The target is the NlpC/P60 domain of probable endopeptidase p60 from Listeria grayi.

Target sequence: SASFSALYAEAKKHLGKPYTWGARGPSTFDCSGFTSYVFNQVGLSLSGNSATQYANSTKISESQAQPGDLVFFNYGSGIAHVGIYIGGGQMIDAQDNGVSIDNIHGNGWGQYLVGFGRV

Starting antibody Fv, numbered sequentially along each chain: VH: QVQLVQSGAEVKKPGSSVKVSCKASGYSLLGYYISWVRQAPGQGLEYLGIILIHRGTANYNEKFKGRVTITADKSTSTAYMELSSLRSEDTAVYYCARIGSDPDDDTYSITVWGQGTMVTVSS VL: DVVMTQSPLSLPVTLGQPASISCRSSQSLLDSDGNTLLYWFQQRPGQSPRRLIYKVSNRASGVPDRFSGSGSGTDFTLKISRVEAEDVGVYYCMQRLQGSITFGQGTKLEIK

Structure prediction before any mutation:
């Protein structure tokens, strides 16, 4: 499979691109559109919304999470956000302010963290 | 059946604005997107925009850029659509509609519609 | 914008007979994930719309099996195998490629 280095290099190309519901890239993204696009660009298959990406991934504990795993969040009505874990408690994800790097345990994220998934 | 409840009918003068509310009956809209769609009398459906209740991020149909504002109050789990600079052609029923996952639909789609709010613009 | 064109716009049908509604998009509705983002909605008189079909051919929960969807590329069809009185209303196709939602003009189904 493609290394994390290639995945992250692809992901970083999109930093700052706007968030648009339903968008699958490359111009704008929603959360799952970003993860799907980045994975597909490096030859890894990933499709569906955030809930589907969670359901179809191998569940990984936080202590075993590695850069390149997906990280998932639930705001109260099921899985609603996904990002690409980059290690050190951080993810790269498409969110309110576009594609950005966010602290998965920070304010507005940590209380909604569900877990990690490996594709 | 899960329902979306909208605010009541409004009669407005040209040039004014209207704000329609949308709230779930008996459950929370946190984690769902709410879209807004209108229907002029005897006409088809027209998309206005969408918001994720929890995050407050809105996207708009470009046709309405600058006239429509979609917001949410996450403490009350309520979505709002405000249309400004009203014209007679804005007379329509305005619907909110929930976007959410279905166990079998991995692409998100409109699954639940509100009852509609008639907005009449007349002088 | 993706333009959605329905035909016919008015569809009088004899009770018990089949009905067929066409929807054409101005471009392919295939997204990068391999899904074709075409949906059908029914609006009965005086009611809000409800979802009938998602992703071209999948019936939504609670929709009778006399409704079916088909198509590919830019050409799509909604069929009702045997029209019942409760099927009176307006039928809309919708696309949502890249988050840009547009509807067809609607097809008004009436019992003649």
């Amino acid at each position: 499979s493609a290394s994390f280095s290639a995945l992250y290099a692809e992901a970083k190309k999109h930093l700052g691109k706007p968030y648009t519901w339903g968008a699958r890239g490359p111009s704008t993204f929603d959360c799952s559109g970003f993860t799907s696009y980045v994975f597909n660009q490096v030859g890894l298959s990933l499709s569906g919304n955030s809930a589907t990406q969670y359901a179809n991934s191998t569940k990984i504990s936080e202590s075993q999470a590695q850069p390149g795993d997906l990280v998932f969040f639930n705001y109260g009505s099921g899985i609603a956000h996904v990002g690409i874990y980059i290690g050190g408690g951080q993810m790269i994800d498409a969110q309110d302010n576009g594609v950005s790097i966010d602290n998965i345990h920070g304010n507005g994220w940590g209380q909604y963290l569900v877990g990690f998934g490996r594709v | 059946q899960v329902q979306l409840v909208q605010s009541g009918a409004e009669v407005k003068k040209p040039g004014s604005s209207v704000k329609v509310s949308c709230k779930a009956s008996g459950y929370s809209l946190l984690g769902y997107y709410i879209s807004w769609v209108r229907q002029a009398p005897g006409q088809g459906l027209e998309y206005l925009g969408i918001i994720l209740i929890h995050r407050g991020t809105a996207n708009y149909n470009e046709k309405f850029k600058g006239r429509v504002t979609i917001t949410a109050d996450k403490s009350t789990s309520t979505a709002y659509m405000e249309l400004s600079s009203l014209r007679s052609e804005d007379t329509a029923v305005y619907y909110c509609a929930r976007i959410g996952s279905d166990p079998d639909d991995d692409t998100y789609s409109i699954t639940v519609w509100g009852q509609g709010t008639m907005v009449t613009v007349s002088s | 914008d993706v333009v959605m064109t329905q035909s016919p716009l008015s569809l009088p049908v004899t009770l018990g007979q089949p009905a067929s509604i066409s929807c054409r998009s101005s471009q392919s509705l295939l997204d990068s994930d391999g899904n074709t983002l075409l949906y059908w909605f029914q609006q009965r008189p005086g009611q809000s719309p409800r979802r009938l079909i998602y992703k071209v051919s999948n019936r939504a929960s609670g929709v009778p099996d006399r409704f079916s969807g088909s198509g590919s590329g830019t050409d799509f069809t909604l069929k009702i195998s045997r029209v019942e009185a409760e099927d009176v209303g307006v039928y809309y196709c919708m696309q949502r490629l890249q988050g840009s939602i547009t509807f067809g003009q609607g097809t008004k189904l009436e019992i003649k």

All structures and binding outcomes here are computed predictions, untested by experiment.

The first mutant, light-chain R96L, replaces an arginine that lies against target Trp21. Predicted binding is probably lower. Leucine makes no lasting contact, and heavy-chain Arg55 leaves target Gly108 and Trp109 while gaining a hydrogen bond to Tyr19, so any cost may be indirect.

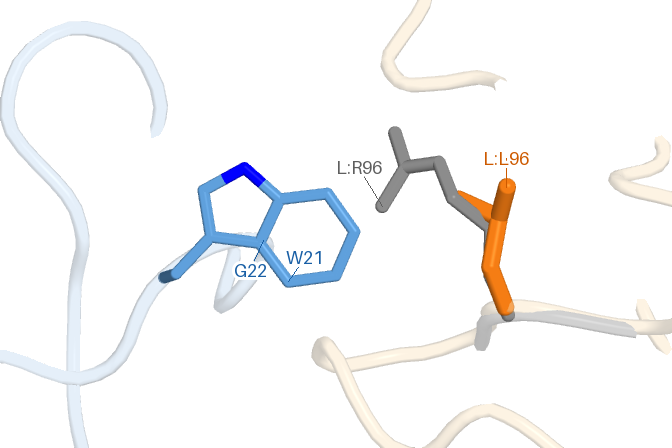
Light-chain R96L near target Trp21 and Gly22, with the old side chain gray, the new one orange and target residues blue. These views use one predicted model apiece and draw its polar contacts as dashes; the text counts only contacts that most of the models share.

Light-chain R96S removes the same arginine from beside target Trp21. With the running best as the baseline, modelled affinity stays about level. Serine only grazes Trp21, suggesting that this packing is dispensable. Heavy-chain Arg55 loses its salt bridge to target Asp96, but new hydrogen bonds, including those from heavy-chain Asp105 to target Asn49 and Thr52, may compensate.

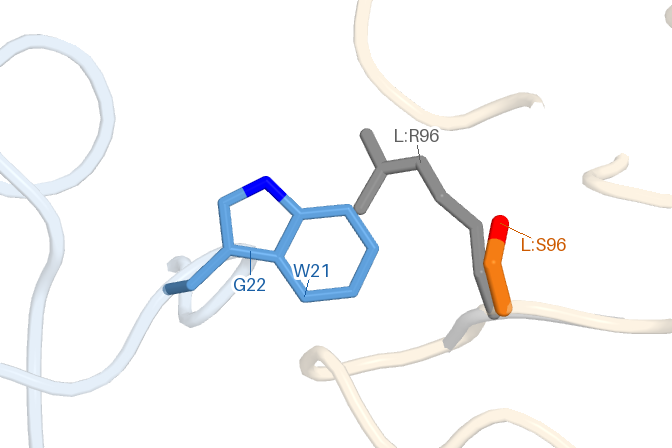
Light-chain R96S near target Trp21 and Gly22.

Light-chain G99N adds a side chain where glycine brushes target Trp21, Gly22 and Ala23. The prediction suggests far poorer binding. Asparagine meets target Thr20 and makes a backbone hydrogen bond to Trp21, but heavy-chain contacts with target Ser77, Gly108 and Tyr112 are disturbed. The loop may need glycine's small size or backbone freedom.

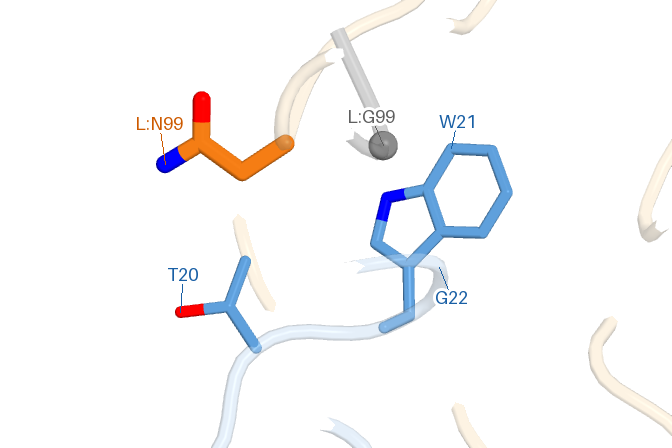
Light-chain G99N with target Thr20, Trp21 and Gly22.

Heavy-chain P103E changes a CDR-H3 proline that has no stable contact with the target. According to the model, it likely enhances binding slightly, and the mutant becomes the running best. Glutamate also stays free of the target, but heavy-chain Thr107 gains a hydrogen bond to target Asn49. Removing the rigid proline may let the loop settle more favorably.

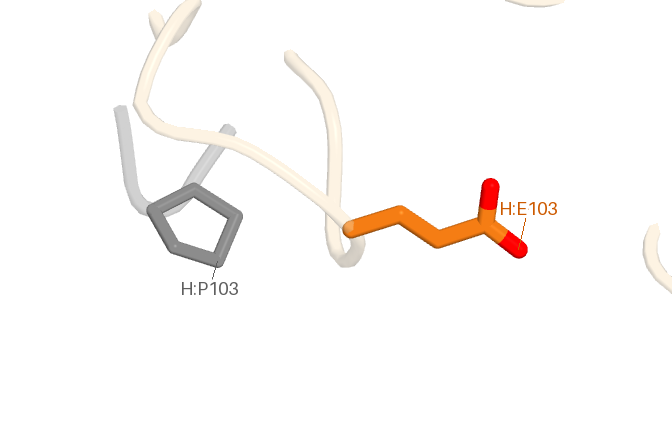
Heavy-chain P103E, with the old binder laid onto the new pose and no target residue close enough to draw.

Heavy-chain I99N puts an amide in place of an isoleucine resting on target Trp21. The predicted binding outlook is negative. Asparagine still touches Trp21, but a polar group is probably a poorer partner for the indole ring than a branched hydrocarbon.

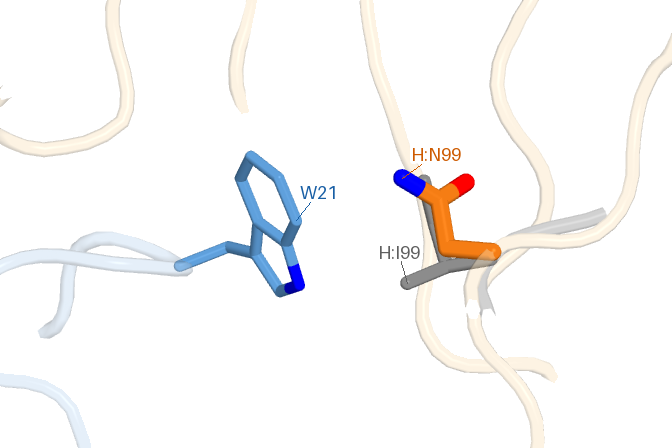
Heavy-chain I99N beside target Trp21.

Heavy-chain R55N replaces a CDR-H2 arginine that lies against target Tyr75, Asp96 and Trp109 and forms a salt bridge with the aspartate. Computed binding is far lower. Asparagine only skims Asp96, and seems to lack both the reach to cover the aromatic residues and the charge to pair with the acid.

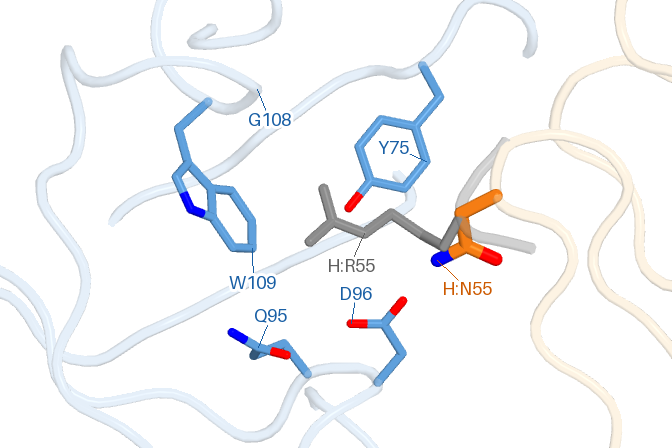
Heavy-chain R55N with target Tyr75, Asp96 and Trp109.

Heavy-chain I50V shortens another isoleucine in contact with target Trp21. This keeps predicted affinity near that of the running best, and Ile50 stays. Valine still reaches the ring, so the smaller hydrophobic side chain appears sufficient.

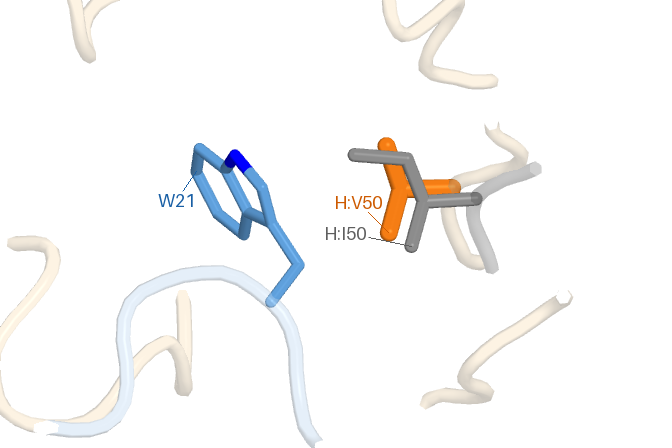
Heavy-chain I50V beside target Trp21.

Light-chain D33Y replaces a CDR-L1 aspartate that forms a salt bridge with target Arg24 and touches Ser47. Modelling suggests far poorer binding. The mutant cannot be placed reliably on the target, so its contacts are unknown. Loss of the charge pair and the added bulk are both plausible causes.

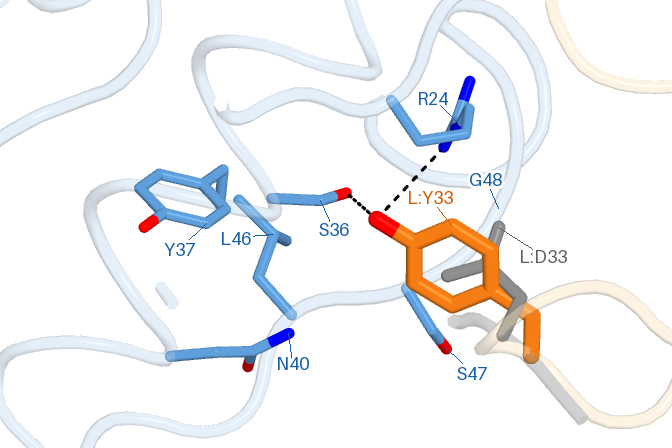
Light-chain D33Y with target Arg24, Ser47 and Gly48.

Heavy-chain T57R lengthens a CDR-H2 residue that sits against target Asp96. From what the model says, it likely has little effect on binding, and Thr57 is retained. Arginine adds a salt bridge to Asp96, plus packing and a hydrogen bond with target Tyr19, while heavy-chain Tyr108 loses touch with target Gly22. The cost of ordering and desolvating a long, charged side chain may cancel the gains.

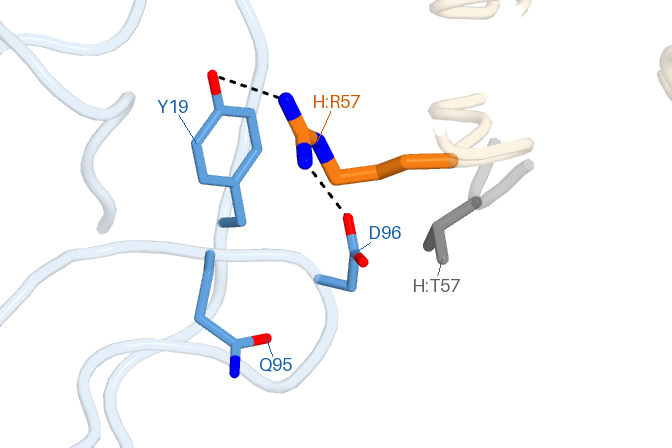
Heavy-chain T57R with target Tyr19, Gln95 and Asp96.

Light-chain G99I places a branched side chain at the glycine that skirts target Trp21, Gly22 and Ala23. The computed binding outlook is strongly negative. No dependable bound arrangement emerges. With both a polar and a hydrophobic replacement disfavored, size or backbone geometry is a likelier problem than polarity.

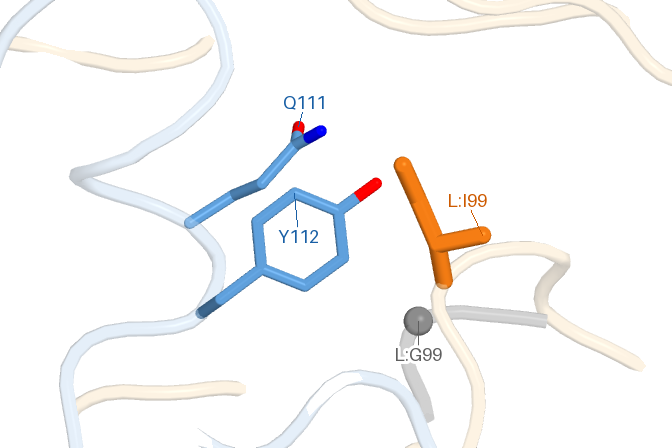
Light-chain G99I with target Gln111 and Tyr112, the old binder laid onto the new pose.

Heavy-chain H54A trims a CDR-H2 histidine that contacts target Tyr75 and Tyr112. Predicted binding is higher, and the replacement joins P103E in the running best. Alanine keeps only the Tyr75 contact. Heavy-chain Thr57 now lies against target Tyr19 and hydrogen-bonds to Asp96, while the backbone of heavy-chain Leu30 loses its bond to target Ser77. Less bulk may allow CDR-H2 to seat better.

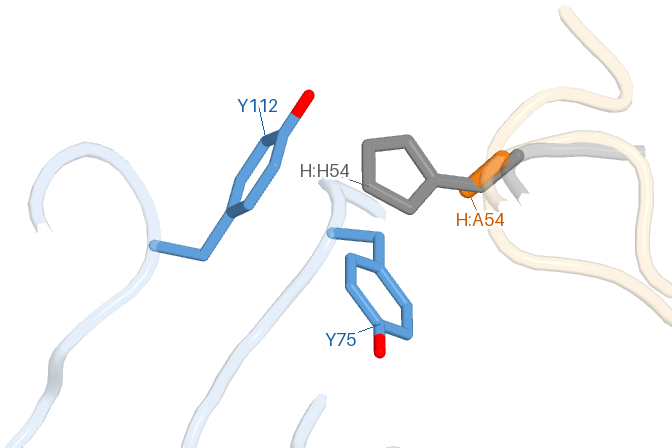
Heavy-chain H54A with target Tyr75 and Tyr112.

Heavy-chain Y33F removes the hydroxyl from a CDR-H1 tyrosine that hydrogen-bonds to target Tyr19 and leans on Trp21. The calculation points to far poorer binding. It yields no trustworthy placement of the antibody. Because phenylalanine preserves the ring, the hydroxyl's hydrogen bond is probably the important loss.

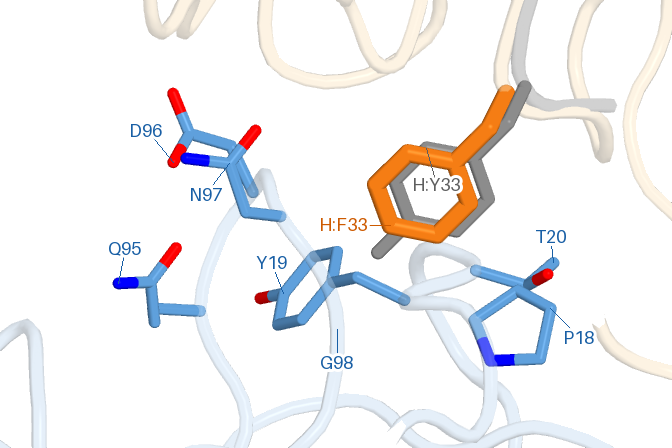
Heavy-chain Y33F with target Tyr19, Thr20 and Asp96, the old binder laid onto the new pose.

Heavy-chain S101N alters a CDR-H3 serine with no persistent target contact. Relative to the running best, it raises predicted affinity, and it is carried forward. Asparagine has no lasting contact either, but heavy-chain Tyr108 gains a hydrogen bond to target Arg24. An effect on loop shape is possible, though the contacts do not establish it.

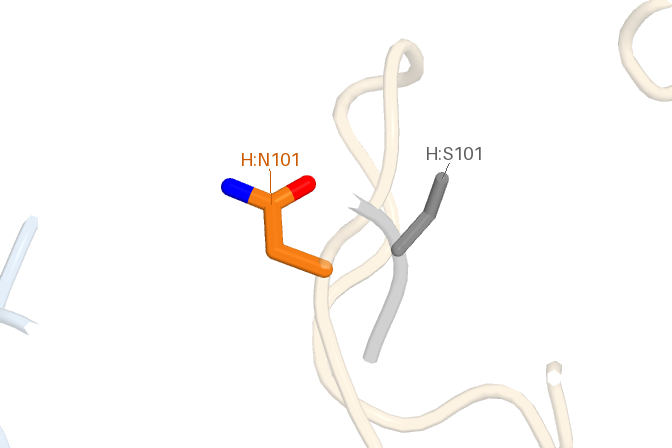
Heavy-chain S101N, with no target residue close enough to draw.

Heavy-chain Y33M substitutes a flexible thioether for the tyrosine that engages target Tyr19 and Trp21. By the model's account, it likely diminishes binding greatly. The bound geometry is again uncertain. Like phenylalanine, methionine lacks the hydroxyl, suggesting that hydrophobic character alone is not enough here.

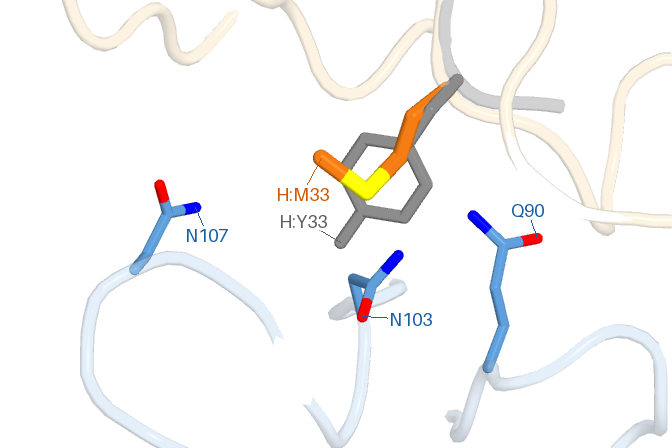
Heavy-chain Y33M with target Gln90, Asn103 and Asn107, the old binder laid onto the new pose.

Heavy-chain R55F replaces the arginine that pairs with target Asp96, covers Tyr75 and Trp109, and hydrogen-bonds to the Gly108 backbone. The modelled outlook for binding is strongly negative. Phenylalanine contacts target Tyr19, Tyr75, Gln95 and Asp96, but misses Trp109 and makes neither polar interaction. Together with R55N, this implies a need for arginine's charge and reach.

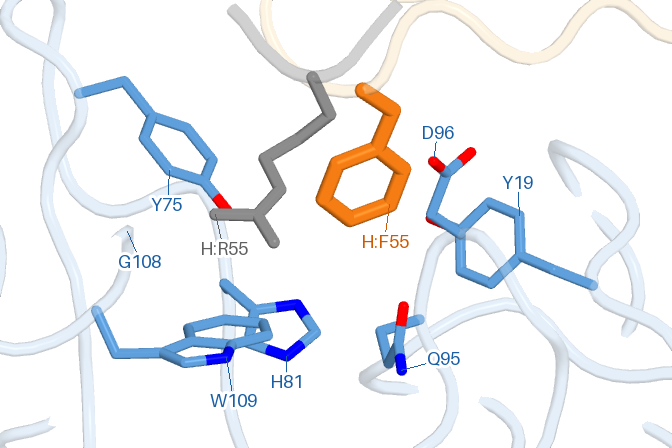
Heavy-chain R55F with target Tyr19, Tyr75, Gln95, Asp96 and Trp109.

Heavy-chain Y108W enlarges a CDR-H3 tyrosine that rests on target Trp21, Gly22 and Asn49 and hydrogen-bonds to target Arg24, Asp30 and Ser32. Binding is expected to be lower. Tryptophan preserves the packing and extends it to Asp30, but those hydrogen bonds vanish, as does the one from heavy-chain Thr107 to target Asn49. New bonds to Asn49 from heavy-chain Asn101 and Asp106 apparently do not make up the loss.

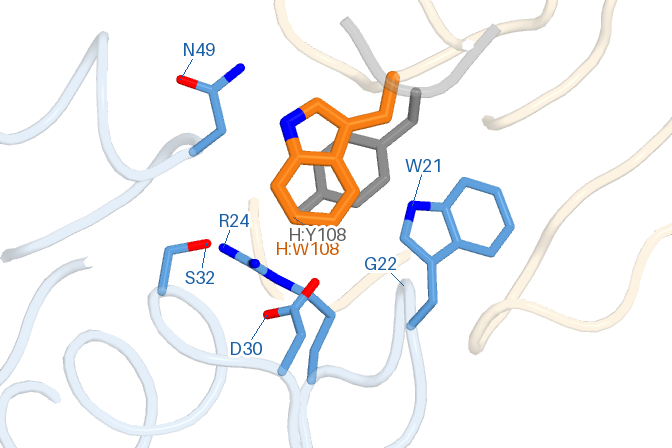
Heavy-chain Y108W with target Trp21, Gly22, Arg24, Asp30, Ser32 and Asn49.

The best design overall carries heavy-chain H54A, S101N and P103E. Its interface is modelled with confidence, and it is predicted to bind far better than the starting antibody.

Final sequence: VH: QVQLVQSGAEVKKPGSSVKVSCKASGYSLLGYYISWVRQAPGQGLEYLGIILIARGTANYNEKFKGRVTITADKSTSTAYMELSSLRSEDTAVYYCARIGNDEDDDTYSITVWGQGTMVTVSS VL: DVVMTQSPLSLPVTLGQPASISCRSSQSLLDSDGNTLLYWFQQRPGQSPRRLIYKVSNRASGVPDRFSGSGSGTDFTLKISRVEAEDVGVYYCMQRLQGSITFGQGTKLEIK

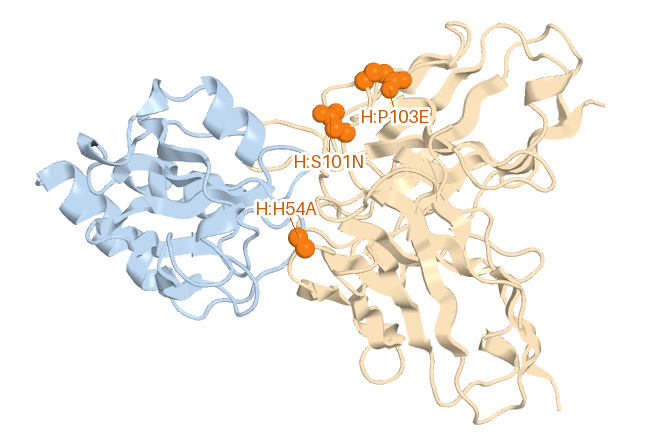
The whole final complex, with the target pale blue, the binder pale orange and side chains that differ from the start as orange spheres.

The predictions favor a binder that surrounds target Trp21 with nonpolar surface, supplied here by heavy-chain Tyr33, Ile50, Ile99 and Tyr108 and light-chain Ile101. Valine is tolerated at heavy-chain position 50, whereas asparagine at heavy-chain position 99 is disfavored. Both tyrosines appear to need their hydroxyls, Tyr33 for target Tyr19 and Tyr108 for target Arg24, Asp30 and Ser32. Around this core, the predictions favor complementary charges, with heavy-chain Arg55 facing target Asp96 and light-chain Asp33 facing target Arg24. Heavy-chain Asn59 and light-chain Gln98 also hydrogen-bond to the target backbone, though neither is varied here.

The predicted gains come from a small side chain at heavy-chain position 54 and from CDR-H3 residues outside direct contact. The changes to avoid are adding a side chain at light-chain Gly99 and trading the tyrosine hydrogen bonds or either salt bridge for hydrophobic bulk, even when the new residue touches more of the target.